# Side-chain changes in a minibinder against an Acinetobacter SLT domain protein

The target was a transglycosylase SLT domain-containing protein from Acinetobacter, possibly a single domain of the full protein. Its site combined several helices with adjoining loops, offering exposed backbone, small nonpolar side chains and a number of charges.

Target sequence: MLGKFSSKNYSLLKVLNPTTLKIGMLGFSTILISACSSLGGNSLEKRSAKLSQGIQTAYAVPATTATRVSPLIIQNAERHSLDPLLVAAVIRQESTYRSQVASPAGAVGLMQIVPRYWRSTCGPDLFNEAVNIGCGSYILSRYQESSGSLEKALGYYNVGPTAYEKDRKMRKQGKKYAKEVLTHQKQLKKSM

Starting minibinder, 63 residues: SLREDFLKLYGKYSSKLSGKFDALGANIEHGAPEAQIAQAFKMIAEEIEKFIEDYEEIMEEAQ

Predicted complex (target, then binder):
């Protein structure tokens, strides 16, 4: 064992000069970083698959639609500090997961956004699923912040803040809407 | 007015019911589990019940 530690080990270290060592360490770090990034992507994929299955079971949404929108729901809800299951329940209430619908009042897409009020904030293509979910999540988050109540935030989403606060008939409608959405959310939780 | 209320009722439910029947058809054609198909039927029935409730409320208020 004594002969192994002398000139052979010293010659090996001489081959690992600073430039060679730096290149090797950079390659090592790059590989590790790539592996960590890959593992992070799996977490979103697994969560999206679970949400997709829940939406299919609870809301009878076809598999292709549920799989397509589930990552959009998770990403946009969490960007705005909302429960993804709440956003999924609003989509169930508003459009039943139909992305290419417009109401007579001009509300469009999955979360039934009214472009007259929101296109300057959220962008012009509100029939696009990601844009629509992002916009609806932003709106609901703002209403939750301003009202301090999930029930009121949902009511505001349905009838608008002014009508909810100043018109008893509109407030009754908004409270009914909030109850329906929260029921949808419970149904989805049970299916996951 | 009553006319305006009926136009709102039509606007709210015609597209929702049509969409739910389309979803039911897609679930059947793609071989979804029986429980999921049953849920699609249940959702249609629940929407019809809501339509009836809203119609009755309109007629009650029109008195």
């Amino acid at each position: 064992m004594l002969g192994k530690f002398s000139s052979k080990n010293y010659s090996l270290l001489k081959v690992l000069n600073p430039t060679t060592l730096k290149i090797g360490m950079l390659g090592f770090s790059t590989i590790l970083i790539s592996a960590c990034s890959s593992l992070g992507g799996n977490s979103l994929e697994k969560r999206s698959a679970k949400l997709s299955q829940g939406i299919q079971t609870a809301y009878a949404v076809p598999a292709t639609t549920a799989t397509r929108v589930s990552p959009l729901i998770i990403q946009n809800a969490e960007r705005h500090s909302l429960d993804p299951l709440l956003v999924a329940a609003v989509i169930r209430q508003e459009s039943t997961y139909r992305s290419q619908v417009a109401s007579p009042a001009g509300a469009v897409g999955l979360m039934q956004i009214v472009p007259r009020y929101w296109r300057s904030t959220c962008g012009p293509d509100l029939f696009n699923e990601a844009v629509n979910i992002g916009c609806g999540s932003y709106i609901l988050s703002r209403y939750q912040e301003s009202s301090g109540s999930l029930e009121k935030a949902l009511g505001y989403y349905n009838v608008g803040p002014t009508a909810y606060e100043k018109d008893r008939k509109m407030r009754k409608q908004g409270k009914k809407y909030a109850k329906e959405v929260l029921t949808h959310q419970k149904q989805l939780k049970k299916s996951m | 007015s009553l006319r305006e209320d009926f136009l709102k009722l039509y606007g709210k439910y015609s597209s929702k019911l049509s969409g739910k029947f389309d979803a039911l058809g897609a679930n059947i054609e793609h071989g979804a589990p029986e429980a999921q198909i049953a849920q699609a039927f249940k959702m249609i029935a629940e929407e019809i019940e809501k339509f009836i409730e809203d119609y009755e409320e309109i007629m009650e208020e029109a008195q």

In the starting model, the binder's first helix lay against target P62, T96 and R98. Its second helix ran from target Q56 and A60 to salt bridges with target E180, K176 and K169. All structures and binding effects here were computed from a model's assessment of the interface, and none was measured.

## A23N

Binder A23, on the first helix, only grazed target A60. With asparagine there, the design was expected to be a much stronger binder than the start, and it became the running best.

N23 rested against target P62 and hydrogen-bonded to the backbone of T96. Binder K16 gained a hydrogen bond to the target's Q93 backbone, while binder K20 stopped packing against T96. The amide probably helped by reaching a polar backbone group that a methyl could not satisfy.

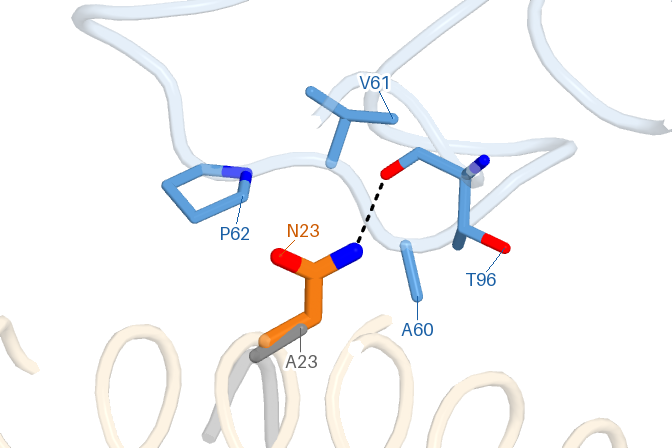
A23N near target A60, V61, P62 and T96, with the old side chain gray, the new one orange and target residues blue. The close-ups each come from a single predicted structure, whose polar contacts are dashed; the discussion ignores those that don't recur across predictions.

## S15F

Binder S15 made a backbone hydrogen bond to target R98. Phenylalanine gave a far stronger predicted binder and was carried forward with N23.

F15 kept that bond and settled against target R98, V101, S103, P104 and Q112, although binder N23 lost its packing with P62. The ring likely covered a loop surface that serine was too small to bury.

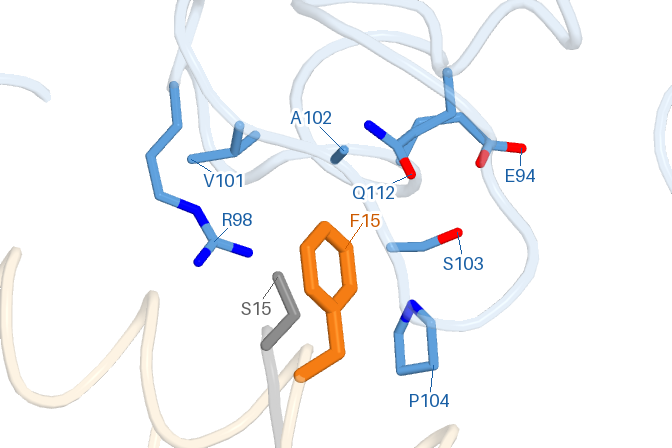
S15F beside target R98, V101, S103, P104 and Q112.

## S18D

Binder S18 had only marginal contact with target R98. The aspartate design was expected to be a much weaker binder than the running best, so serine stayed.

The model could not place this design with confidence, leaving no contacts to explain the result. An acid near an arginine evidently did not guarantee a useful pairing.

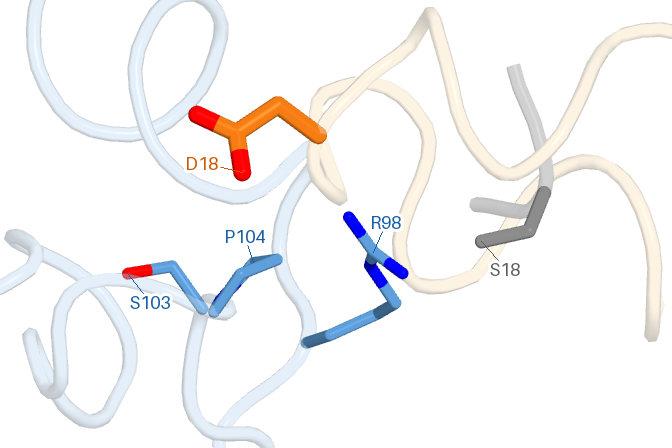
S18D overlaid on the earlier design's pose, with target R98, S103 and P104.

## F15E

Binder F15 contacted target R98, V101, S103, P104 and Q112. Swapping it for glutamate made for a far weaker predicted binder, and the change was dropped.

E15 retained packing only with V101. Binder D22 gained a salt bridge to target R98, while binder E57 lost one to target K172. Losing the ring's broad coverage was the likely cost.

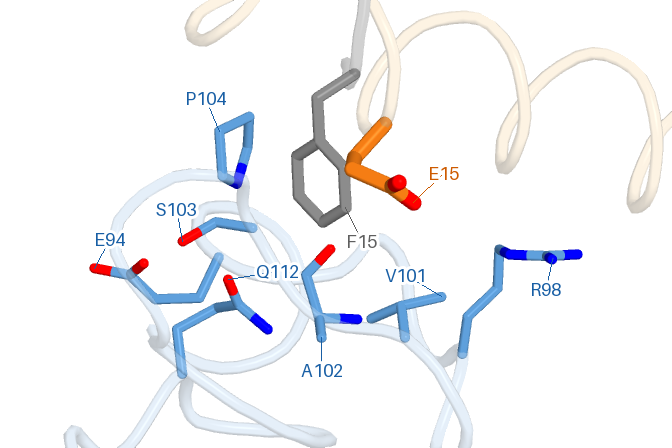
F15E with target R98, V101, S103, P104 and Q112.

## M43V and K50R

On the second helix, binder M43 lay against target Y59 and binder K50 against target E180. Changing them to valine and arginine left predicted binding about level, and neither was kept.

V43 merely brushed target A58, Y59 and R92. R50 still met E180 but brought its positive charge near R92. Elsewhere, binder N23 regained packing with target P62, and binder E61 lost its salt bridge to target K169. The changes may have been individually harmless or may have offset each other.

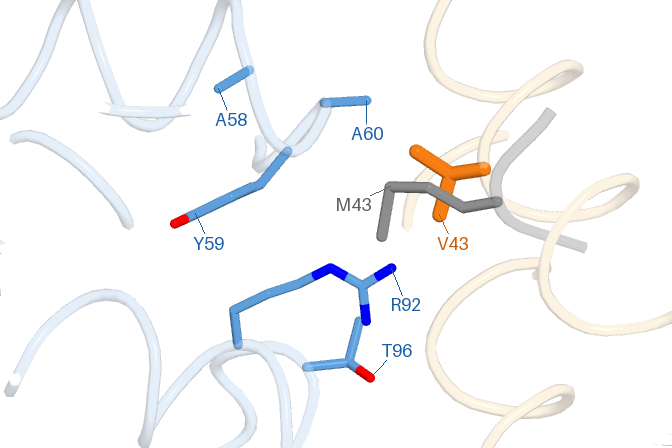
M43V near target A58, Y59, A60 and R92.

## Q39K

Binder Q39 hydrogen-bonded to the target's A58 backbone and leaned on A60. With lysine, the design was expected to be neither a stronger nor a weaker binder, and Q39 remained.

K39 kept the A60 contact without the hydrogen bond, and binder K20 regained packing with target T96. That bond seemed dispensable, or at least easily compensated.

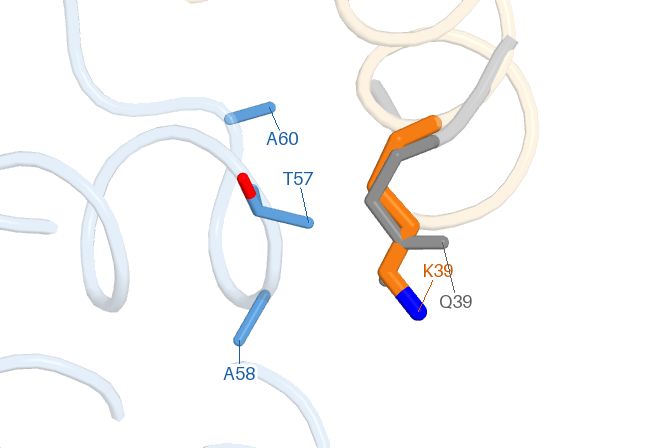
Q39K beside target T57, A58 and A60.

## F15H

Histidine replaced binder F15, whose ring spanned the target loop from R98 to P104 and reached Q112. A much weaker binder was predicted, so the running best stood.

H15 packed only against V101 and S103, while binder D22 formed a salt bridge with target R98. A smaller, more polar ring apparently could not cover the patch as well.

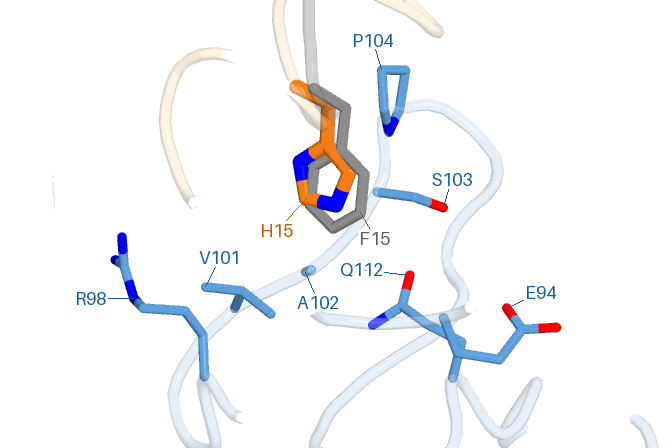
F15H among target R98, V101, S103, P104 and Q112.

## K20E

Binder K20 hydrogen-bonded to target T96 but sat close to the positive charge of target R92. Reversing its charge made no clear difference to expected binding, and lysine was retained.

E20 formed a salt bridge with R92 and gave up the T96 bond, plausibly an even trade.

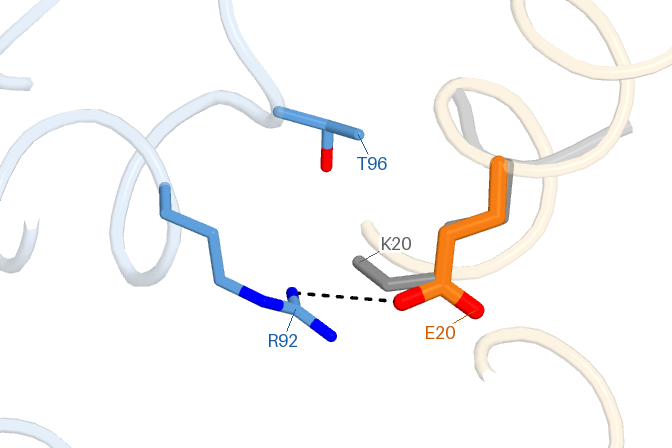
K20E with target R92 and T96, the old binder overlaid on the new pose.

## A26K

Binder A26 made glancing contact with target P62. The lysine design was expected to bind about as well as the running best and was not adopted.

K26 also just skimmed P62, so its added length and charge appeared to find no partner.

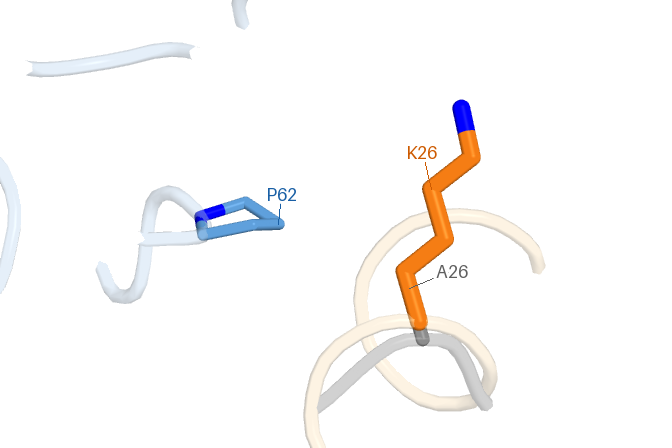
A26K next to target P62.

## K50S

Binder K50 rested against target E180. Predicted binding held roughly steady with serine, and the running best was unchanged.

S50 had no consistent contact with the target, suggesting that this position contributed little.

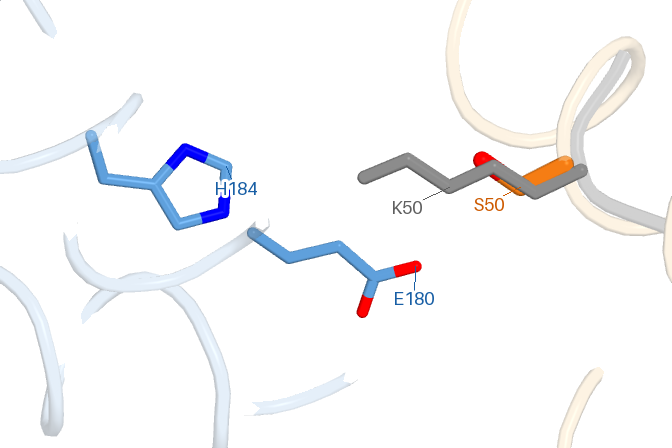
K50S near target E180 and H184.

## A40V

Binder A40, on the second helix, lightly touched target A60. Valine was expected to make a weaker binder and was discarded.

V40 gained no firmer contact with A60. Binder M43 picked up target R92, but binder Q36 lost both its packing with target Q56 and its hydrogen bond to the V61 backbone. The branched side chain may have disturbed how this end of the helix sat.

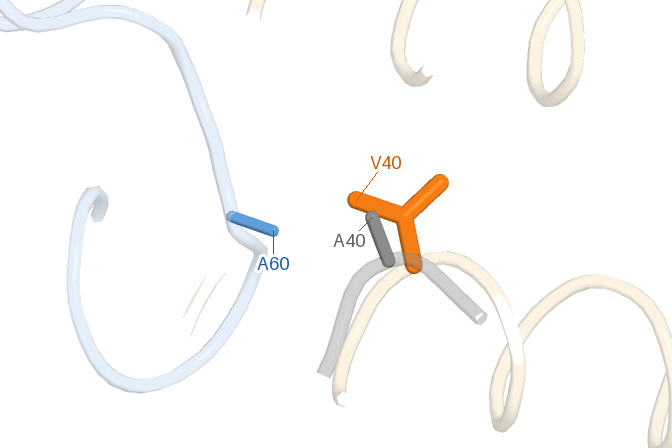
A40V beside target A60.

## F15T

Binder F15, in contact with target R98, V101, S103, P104 and Q112, was changed to threonine. The prediction was a weaker binder, and phenylalanine stayed.

T15 only brushed target V101 through P104. Binder D22 gained packing and a salt bridge with target R98, and binder N23 met target P62, but these apparently did not make up for the missing ring.

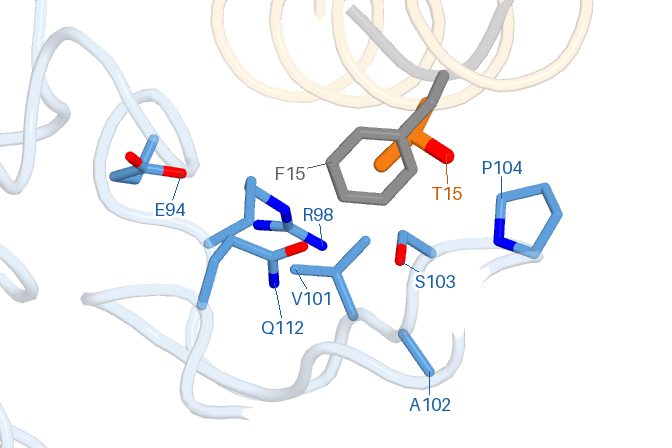
F15T with target R98, V101, A102, S103 and P104.

## F15W

Tryptophan took the place of binder F15 at its patch of target R98, V101, S103, P104 and Q112. This design was expected to be a weaker binder and was set aside.

W15 touched all those residues plus A102, but lacked the backbone hydrogen bond to R98. The larger ring may have fitted less comfortably, though the contacts alone did not settle the reason.

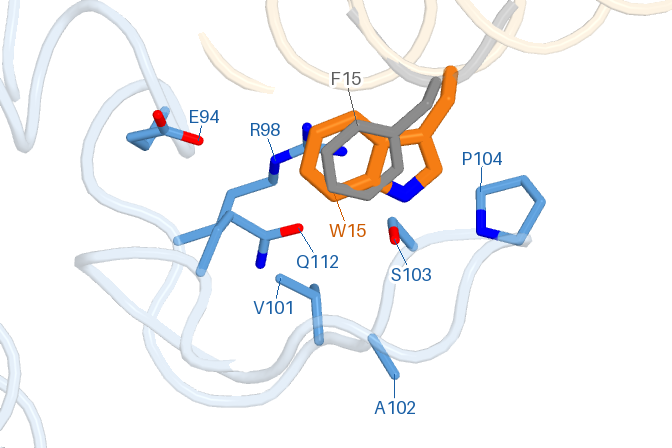
F15W among target R98, V101, A102, S103, P104 and Q112.

## G19N and A26E

Binder G19 scarcely reached target R98, and binder A26 scarcely reached target P62. With asparagine and glutamate respectively, the design was expected to be a stronger binder, and it became the running best.

N19 hydrogen-bonded to the target's S95 backbone and packed against S95 and R98. E26 lay against P62 and formed a salt bridge with R98. Binder K20, D22 and N23 gained packing with target T96, R98 and P62 respectively, while binder F15 lost its R98 contacts. The wider polar network probably helped, but neither change could be credited alone.

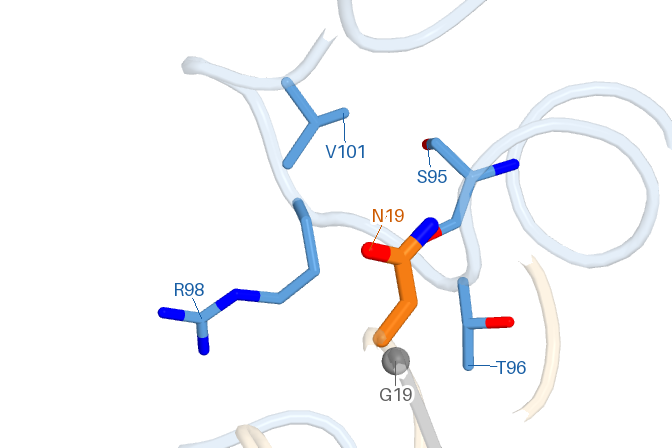
G19N near target S95, T96, R98 and V101.

## N27M and M43W

Binder N27 hydrogen-bonded to the target's A60 backbone and touched P62, while binder M43 lay against target Y59. Methionine and tryptophan at these positions gave a far weaker predicted binder, and both were rejected.

M27 packed against A60 and P62 without the hydrogen bond, and W43 only grazed target A58, Y59, A60, R92 and Q187. Binder N19 lost its bond to target S95, and binder D22 and N23 lost packing. New links formed from binder D5 to target K169 and from binder N23 to the target's A60 backbone. The missing amide, the added bulk or both may have unsettled the interface.

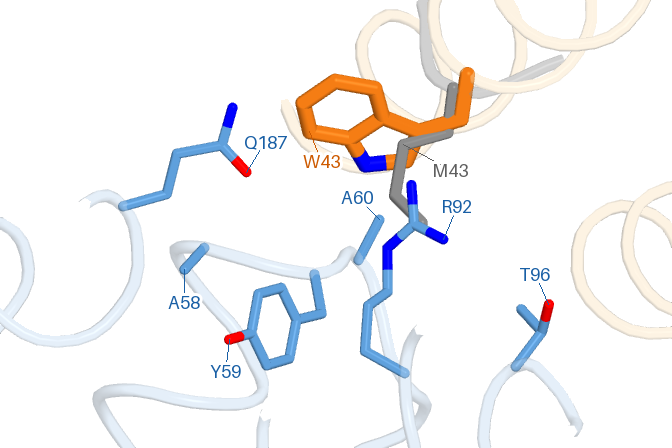
M43W with target A58, Y59, A60, R92 and Q187.

## D5E

Binder D5 had no lasting target contact in the running best. Expected binding was essentially the same with glutamate, so aspartate stayed.

E5 found no steady partner either, consistent with a position outside the interface.

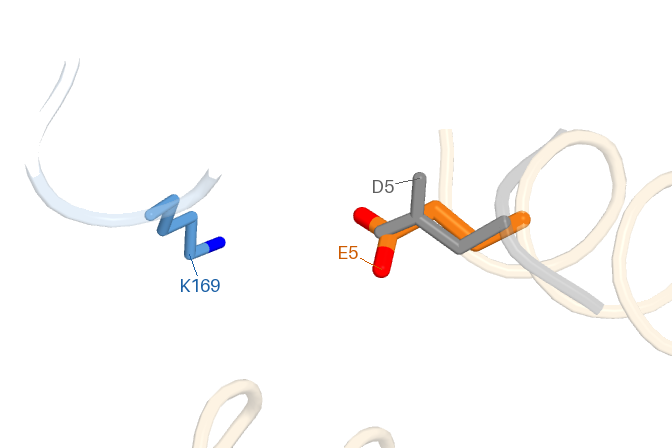
D5E shown with target K169.

## D5Y

Binder D5, which did not engage the target consistently, was changed to tyrosine. A comparable binder was predicted, and the change was not kept.

Y5 made no stable contact, presumably because the ring had no target surface to settle on.

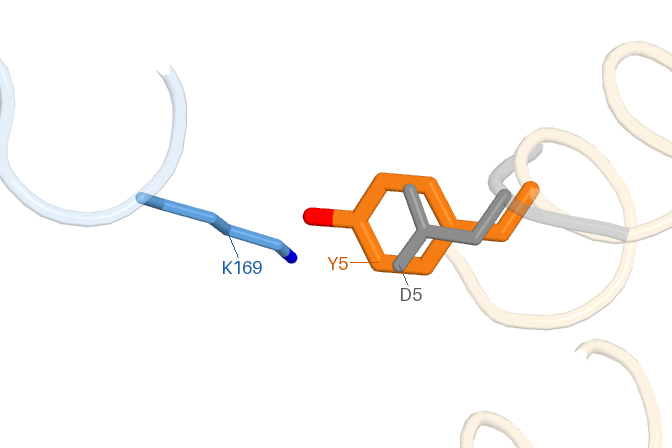
D5Y shown with target K169.

## The overall best design and what the target wants

The best design carried S15F, G19N, A23N and A26E. Its interface was modelled with confidence, and it was expected to be a much stronger binder than the start.

Final sequence: SLREDFLKLYGKYSFKLSNKFDNLGENIEHGAPEAQIAQAFKMIAEEIEKFIEDYEEIMEEAQ

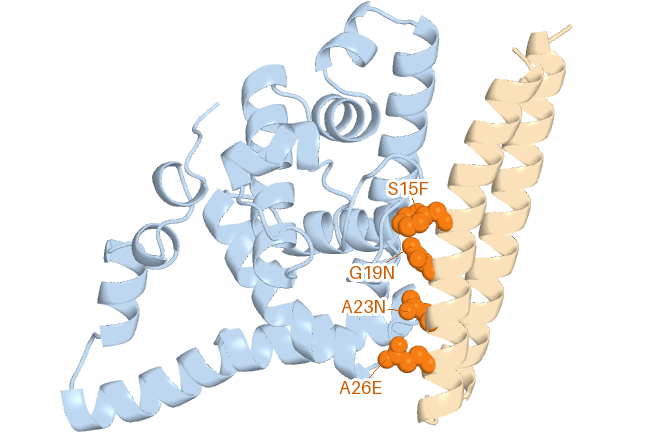
The final complex, with the target pale blue, the binder pale orange and side chains that differ from the start as orange spheres.

The predictions favored a first helix fitted closely to the target's loops. Binder position 15 did best with phenylalanine, against target V101 through P104 and Q112. Serine, glutamate, histidine, threonine and even tryptophan fell short. Asparagine at binder position 23 suited the backbone of target T96. Binder N19 and E26 were favored as a pair, engaging target S95, P62 and R98.

The predictions also favored keeping binder S18 over aspartate, leaving A40 small, and avoiding the combination of N27M and M43W. The changes tried at binder positions 5, 20, 39 and 50 mattered little. Overall, the models favored one well-sized aromatic ring and amides that reached exposed target backbone, while an added salt bridge was not enough by itself.